# Side-chain substitutions in a minibinder for a Bradyrhizobium YbjN domain-containing protein

An exposed strand edge beside a helix poses a mixed chemical problem: backbone groups need hydrogen-bond partners, nonpolar side chains need cover, and nearby charges must stay solvated or be paired. The YbjN domain-containing protein from Bradyrhizobium presents such a site to a 68-residue minibinder. All structures and outcomes here are computed, and none is confirmed by experiment.

Target sequence: MSEIITKLTIEGLRDSFQNVGYRVETLTDPIANTTYLRSATAGLGFEIRPGNQLVGEEQSFVDAALVTTLQVQGELPLDLVNHWNTTRRFGRLQFSQPFLLFCLDVSVAGGVAPNFVRAQIEVWDRLVQELIAYLREELPKIVARNGAAAAPQPGAPAQQPAHEHAAEAGSVPTIQ

Starting binder: MKYFEDFKNRISEYEGKLSEKGLKFIEKFLKDLEEMNKNEYYEYVIIVEYYDEETDEVYFILAKRYKD

Predicted starting complex, target first:
């Protein structure tokens, strides 16, 4: 009979990631005075942060967040963020200059099967790879589309950097 | 990982394309990156780099990679 998982601990999360083959470090956030974990997938660092504490259990929590924090140099088109969120399930993307945050929340509220956390780790690995591919593929398209949508229109302020060749954008609606 | 490349090897791709302001932006970025990478535990690496020829702008997205 499988035992139901109803709470998370730092040690349990560390073990779960280590059992799948991850190298895991335990750290303390000196400002929040909280313990969290750091690991890497596809060579990219991410954090495992405890979430809501269980009432009456000091070091147990009902959820955790898997977070990779990217840093953007330059102006990021917000359509890049919204397009991910509207076209993908799982993995929330948000931008707060200069940080691009990618999060997966893992909750055991209500009880889960013993292999649930391992399954979430596998999902996280895939999501990070998909995010990298998405950013590389979609950033050029959205930047080009925003440049075309900024073409002069009657009665609107329309300024765009000139390119060396004449770029006549079609009169298409701006898309996300 | 083939998505992490040494930006110094590719900087020549920009030297004939960017304005003087764009090149100064890259110079400042590289200096800031060197400063950010002075710790023993991780380095910021470029995972997305895009030059928009129409706007003369360069976009960088950085991630952390742990050092050995």
């Amino acid at each position: 009979m499988s035992e139901i998982i109803t709470k998370l601990t730092i040690e349990g999360l560390r073990d779960s990631f280590q059992n799948v083959g991850y190298r895991v470090e335990t750290l303390t956030d000196p400002i929040a005075n909280t313990t969290y974990l750091r690991s890497a997938t596809a060579g990219l660092g991410f954090e495992i942060r405890p979430g809501n504490q269980l009432v009456g259990e000091e070091q147990s929590f009902v959820d955790a967040a898997l977070v990779t924090t990217l840093q953007v140099q330059g102006e990021l088109p917000l359509d890049l963020v919204n397009h991910w969120n509207t076209t993908r399930r799982f993995g929330r993307l948000q931008f707060s200059q200069p940080f691009l945050l990618f999060c997966l929340d893992v909750s055991v509220a209500g009880g889960v099967a013993p292999n649930f956390v391992r399954a979430q780790i596998e999902v996280w690995d895939r999501l990070v790879q998909e995010l990298i591919a998405y950013l590389r593929e979609e950033l050029p398209k959205i930047v080009a589309r925003n440049g075309a949508a900024a073409a002069p229109q009657p009665g609107a302020p329309a300024q765009q950097p000139a390119h060396e060749h004449a770029a006549e954008a079609g009169s298409v609606p701006t898309i996300q | 990982m083939k998505y992490f490349e040494d930006f110094k090897n590719r900087i020549s791709e920009y030297e004939g394309k960017l304005s003087e302001k764009g090149l100064k932006f890259i110079e400042k970025f590289l200096k800031d990156l060197e400063e950010m990478n002075k710790n023993e535990y991780y380095e910021y690496v470029i995972i997305v780099e895009y030059y928009d020829e129409e706007t003369d702008e360069v976009y960088f997205i950085l991630a952390k990679r742990y050092k050995d």

Initially, the binder's second strand pairs its backbone with target G45, Q71 and Q73, while its first strand lies against the helix bearing target L135, R136, P140 and V143. Each candidate is made from, and compared with, the template, meaning the best design so far. Residues belong to the binder unless labelled as the target's.

## Y3W, F60T and L62Q

Loop residue Y3 has no persistent contact, whereas F60 and L62 on the second strand form backbone hydrogen bonds with target Q73 and Q71, respectively, and rest against them. With Y3W, F60T and L62Q, the candidate ranks far worse. It cannot be placed reliably. Lost nonpolar cover over the glutamines may contribute, though no substitution is isolated.

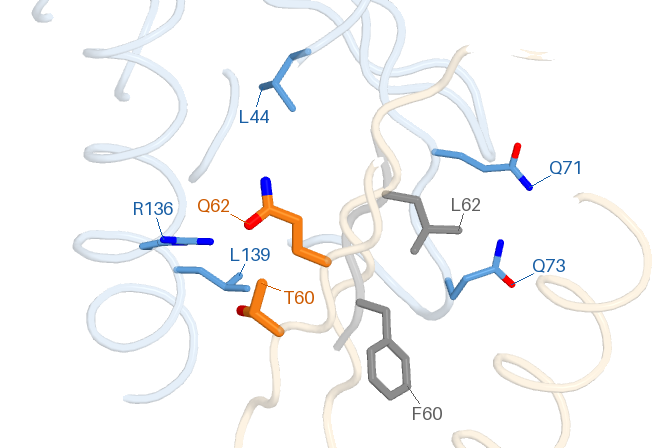
L62Q and F60T are overlaid on the template's pose near target Q71 and Q73, with old side chains gray, new ones orange and target residues blue. Each close-up shows one of several predicted models, with close polar atoms joined by dashes; a bond that most other predictions lack is treated as absent in the text.

## Y41D

Y41D replaces a loop tyrosine that only grazes target R38. The candidate ranks better and becomes the template. D41 forms a salt bridge with that arginine, and the charge pairing probably outweighs a lost contact between Y59 and target L139.

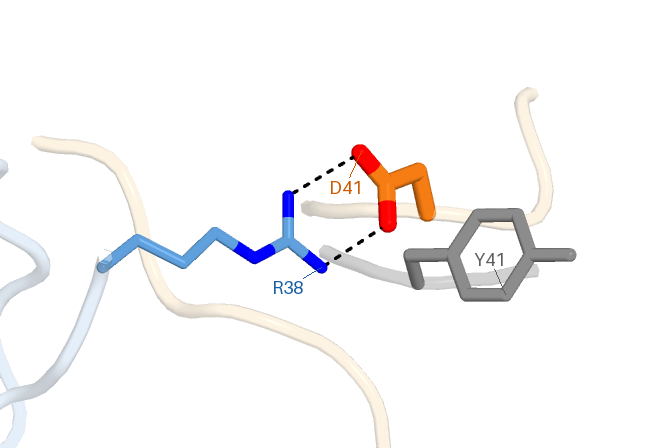
Y41D is shown beside target R38.

## F29Q and Y66N

F29 in the second helix meets target Q73, and Y66 on the second strand covers target R38, S39 and G45. Introducing F29Q and Y66N gives a far worse ranking. Both amides make only glancing contacts, the binder shifts, and the D41 salt bridge disappears. One or both rings probably help hold the binder in position.

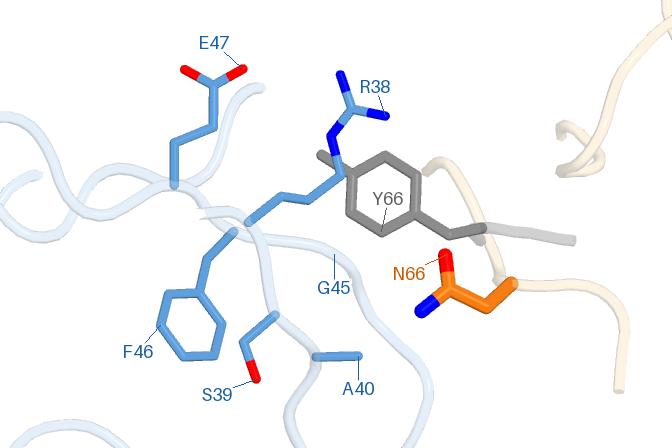
Y66N appears with target R38, S39, A40 and G45.

## K64E

K64E reverses the charge of a second-strand residue whose backbone pairs with target G45. This candidate ranks far worse. The backbone bond survives, but the D41 salt bridge is lost, as is I47's contact with target L44. Repulsion from target E47 is a possible cause, though no contact demonstrates it.

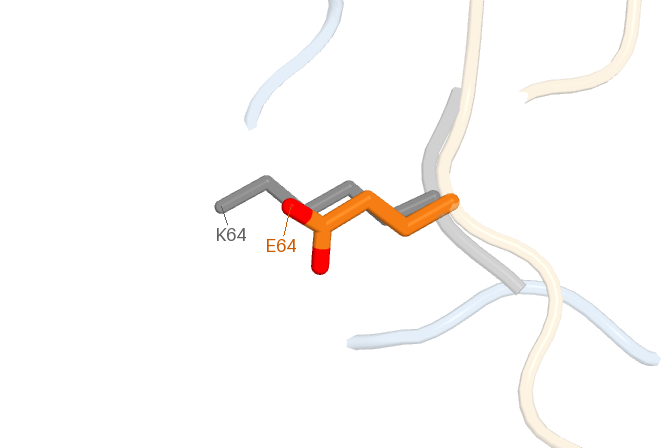
K64E is shown with no target residue close enough to draw.

## D41N, Y44F and L62F

D41N neutralizes the partner of target R38, Y44F removes a hydroxyl from a first-strand residue hydrogen-bonded to target Q71, and L62F enlarges another neighbour of that glutamine. Together they rank worse. F62 adds contact with target V72, but the salt bridge and the Y44 hydrogen bond vanish, which plausibly costs more than the ring supplies.

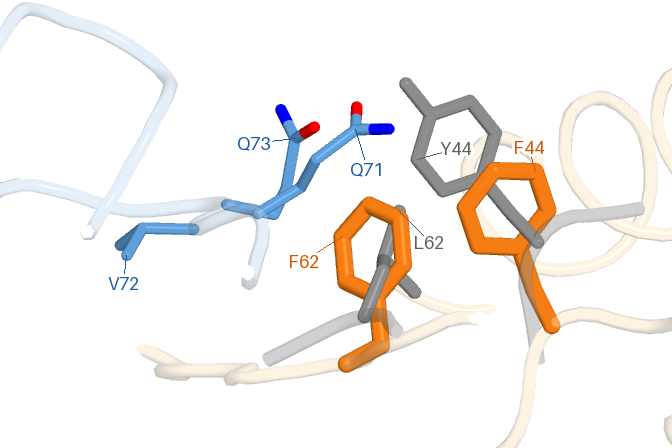
L62F and Y44F are shown with target Q71, V72 and Q73.

## D41E, V48G and K64Y

D41E lengthens the acid paired with target R38, V48G removes a first-strand side chain lying against target L135 and R136, and K64Y places a ring where the backbone meets target G45. The result ranks far worse, and its placement is uncertain. Glycine may loosen the strand and sacrifice packing, but the other substitutions could also be responsible.

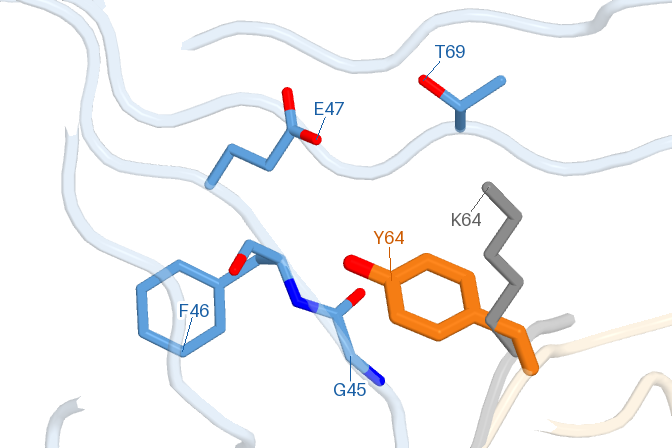
K64Y is overlaid on the template's pose near target G45, F46, E47 and T69.

## Y3T and F7L

Y3T shrinks a loop residue that brushes target R136, while F7L alters a first-helix residue without lasting target contact. The pair ranks far better and is carried forward. Neither new residue engages the target steadily. Elsewhere, M1, F25 and Y59 gain contacts with target L44, G74 and L139, respectively, and Y59 leaves target E75. The smaller side chains may let the binder settle differently.

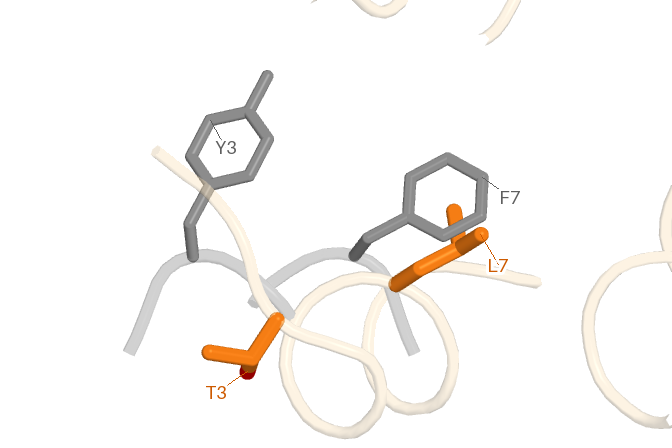
Y3T and F7L are shown with the old binder laid onto the new pose and no target residue in range.

## A63G

A63G deletes a second-strand methyl group that touches target L44. The ranking is essentially unchanged, and the template keeps alanine. G63 only skims target L44 and L70, while M1 and I47 reach target I132, perhaps compensating for the small loss.

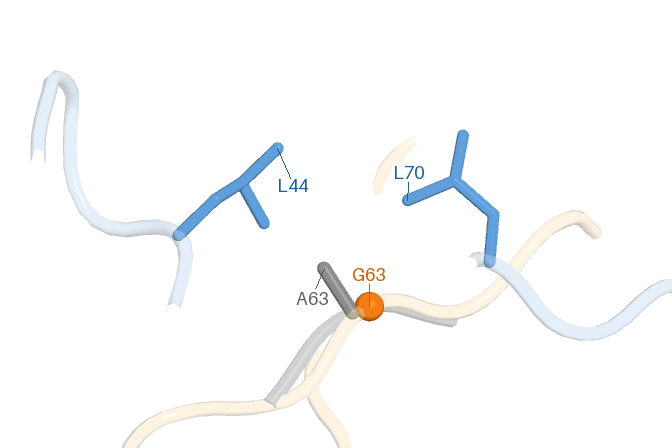
A63G is shown beside target L44 and L70.

## Y44H, I47W and R65T

Y44 hydrogen-bonds to target Q71, and R65 lightly touches target G43. On the first strand, I47 sits against target L44 and L70 and makes a backbone hydrogen bond to target R136. The combination Y44H, I47W and R65T ranks far worse. No dependable arrangement emerges. Tryptophan may be too bulky for this nonpolar patch, although its effect cannot be separated from the others.

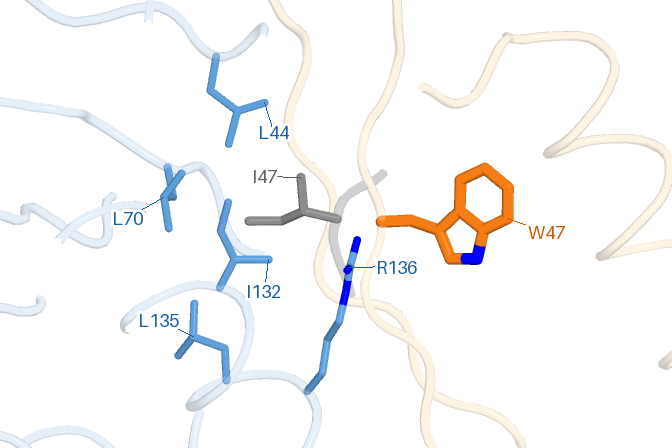
I47W is overlaid on the template's pose among target L44, L70, I132, L135 and R136.

## M1L and D41V

M1L changes the terminal residue contacting target L44, and D41V replaces the acid paired with target R38. This candidate ranks worse. L1 preserves the nonpolar contact, but V41 scarcely reaches the arginine, so the missing salt bridge is the likelier cause.

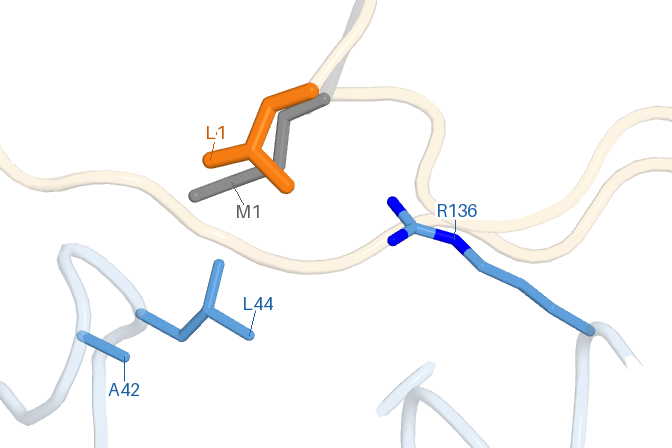
M1L appears with target A42, L44 and R136.

## F4Y, G22A and I26V

F4Y in the first helix joins G22A and I26V in the second, all at positions lacking steady target contact. The candidate ranks better, and all three enter the template. The new residues also stay off the interface, while Y59 regains target E75 and L62 loses target Q73. These contacts do not explain the gain, though alanine may stabilize the helix relative to glycine.

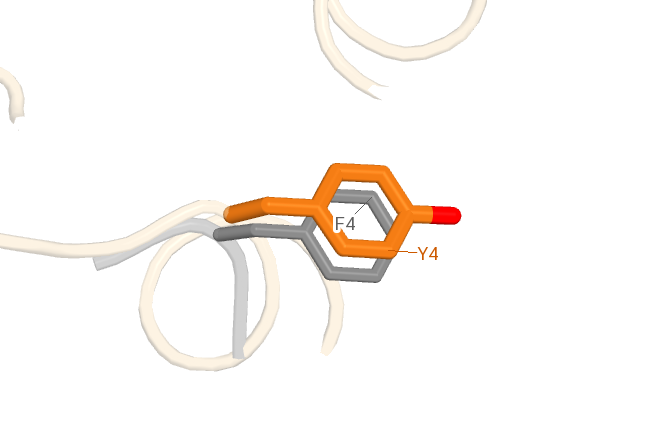
F4Y is shown with no target residue near enough to include.

## Y50E, E54D and L62K

Y50 on the first strand covers target P140 and V143, loop residue E54 has no regular partner, and L62 lies against target Q71. With Y50E, E54D and L62K, the design ranks worse. K62 adds hydrogen bonds to target Q71 and Q73 and D54 meets target G147, but E50 no longer reaches target V143. Exposed polar bonds may repay little of the lost aromatic packing.

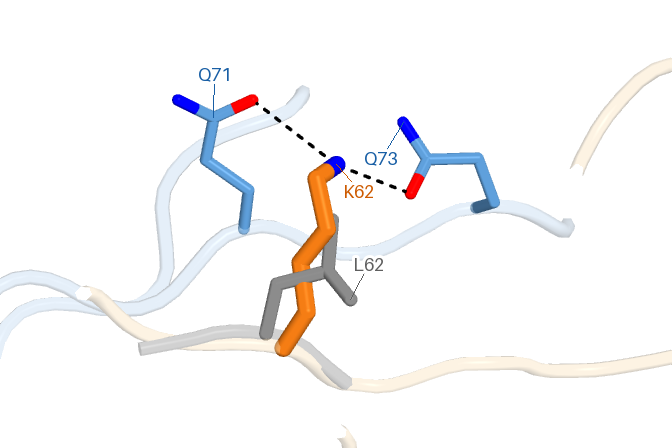
L62K is shown with target Q71 and Q73.

## M36S

M36S shortens a second-helix residue in marginal contact with target Q71. A worse ranking follows. S36 has no stable target contact, a change too small to explain much; methionine may instead support the binder's own fold.

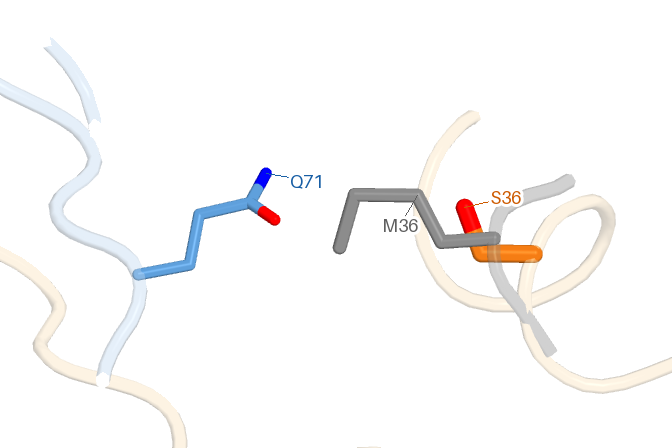
M36S appears near target Q71.

## K64N

K64N puts a neutral amide at the position paired with target G45. It ranks worse. The backbone bond persists, so the contacts offer no explanation. Since charge reversal was more damaging on an earlier template, positive charge may matter here, and asparagine may also suit a strand poorly.

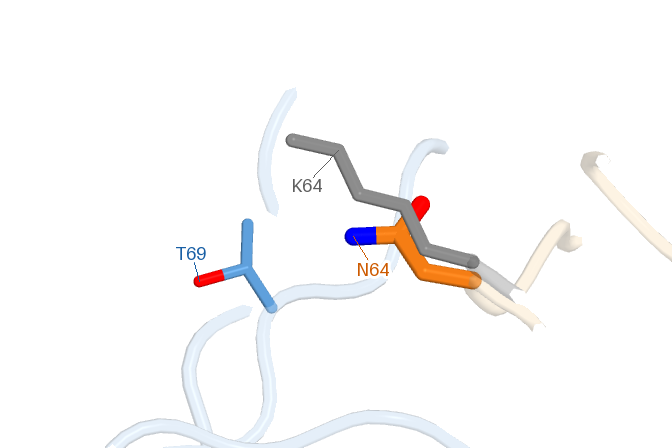
K64N is shown near target T69.

## F60T, L62S and Y66D

F60T, L62S and Y66D put small polar groups on the second strand, replacing side chains that cover target Q73, Q71, and R38 and G45, respectively. The candidate ranks far worse and has no trustworthy placement. Backbone pairing probably needs support from larger side chains.

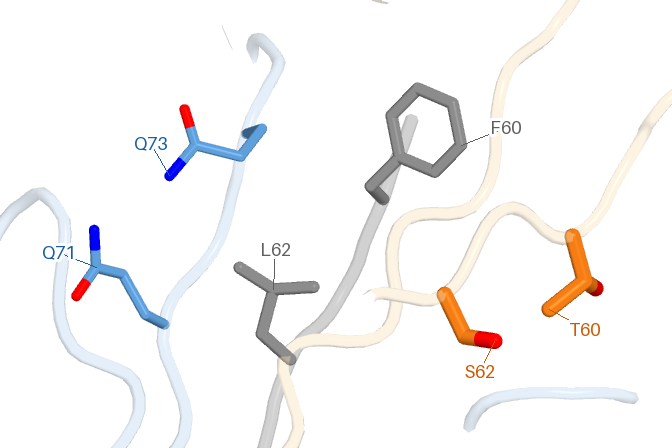
F60T and L62S are overlaid on the template's pose beside target Q71 and Q73.

## V48R and Y66D

V48R and Y66D introduce charges where valine meets target L135 and R136 and tyrosine meets target R38 and G45. This pair ranks far worse. R48 contacts target L135 and P140, D66 disengages, and the binder shifts and loses the D41 salt bridge. Repulsion from target R136 and loss of the ring are both plausible causes.

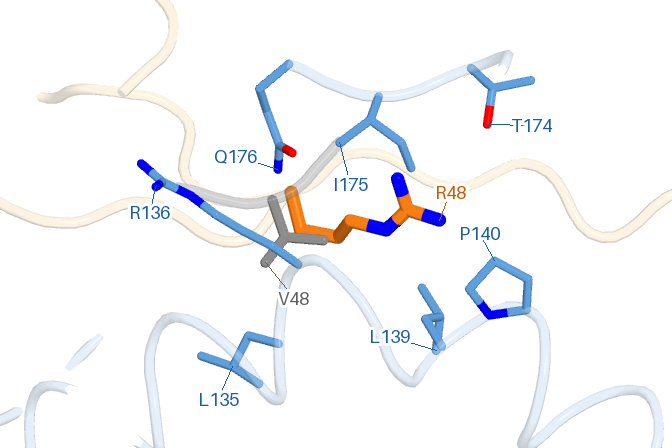
V48R is shown with target L135, R136, L139 and P140.

## F60H and A63K

F60H alters the ring against target Q73, and A63K extends the small residue beside target L44. The ranking is far worse. H60 retains the original contacts, while K63 touches target L44 and hydrogen-bonds to the backbone of target A42 and G43. Confining a charge beside leucine may cost more than those bonds return, although histidine could share responsibility.

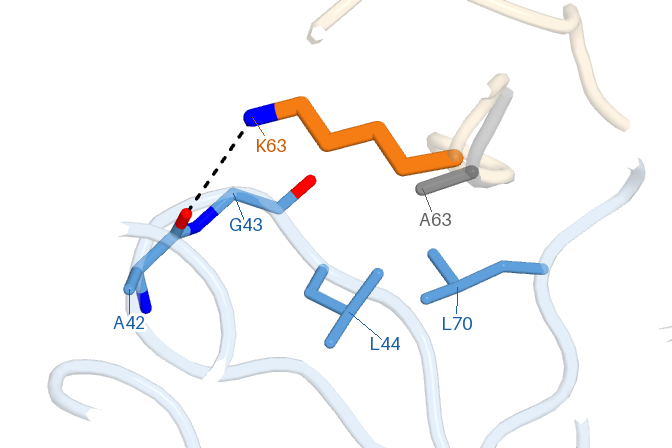
A63K appears among target A42, G43, L44 and L70.

## The resulting design and the target's preferences

The best design carries Y3T, F4Y, F7L, G22A, I26V and Y41D. It ranks far better than the start, and its interface is predicted with confidence.

Final binder: MKTYEDLKNRISEYEGKLSEKALKFVEKFLKDLEEMNKNEDYEYVIIVEYYDEETDEVYFILAKRYKD

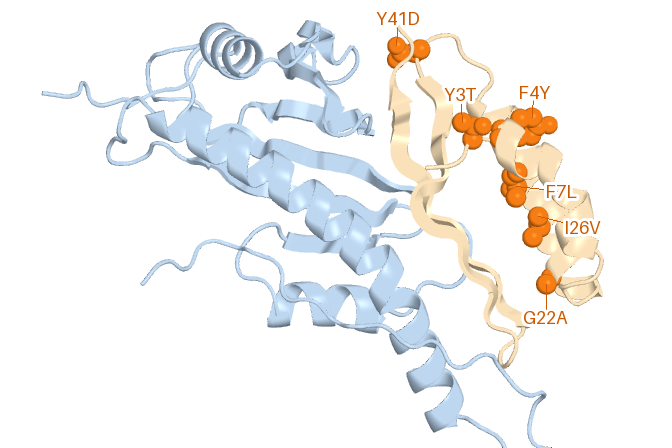
The final complex shows the target in pale blue and the binder in pale orange, with substituted side chains as orange spheres.

The predictions favor a strand whose backbone at F60, L62 and K64 pairs with target Q73, Q71 and G45. Nonpolar I47, V48 and I61 cover the patch formed by target L44, L70 and L135. Aromatic residues flank them: Y50 and Y59 at the target helix, F25, F29 and F60 at target Q73, and Y66 at target R38. The favored polar residues are aspartate at 41 for target R38, tyrosine at 44 for target Q71, and lysine at 64. Position 63 accepts alanine or glycine.

Residues with little direct contact also count, as the predictions prefer methionine at 36 and the smaller pair at 3 and 7. They disfavor an acid or asparagine at 64. On the less certain evidence of combined substitutions, they also disfavor neutralizing 41, adding bulk at 47, placing charge at 48, 50 or 63, and trading the second strand's large side chains for small polar ones.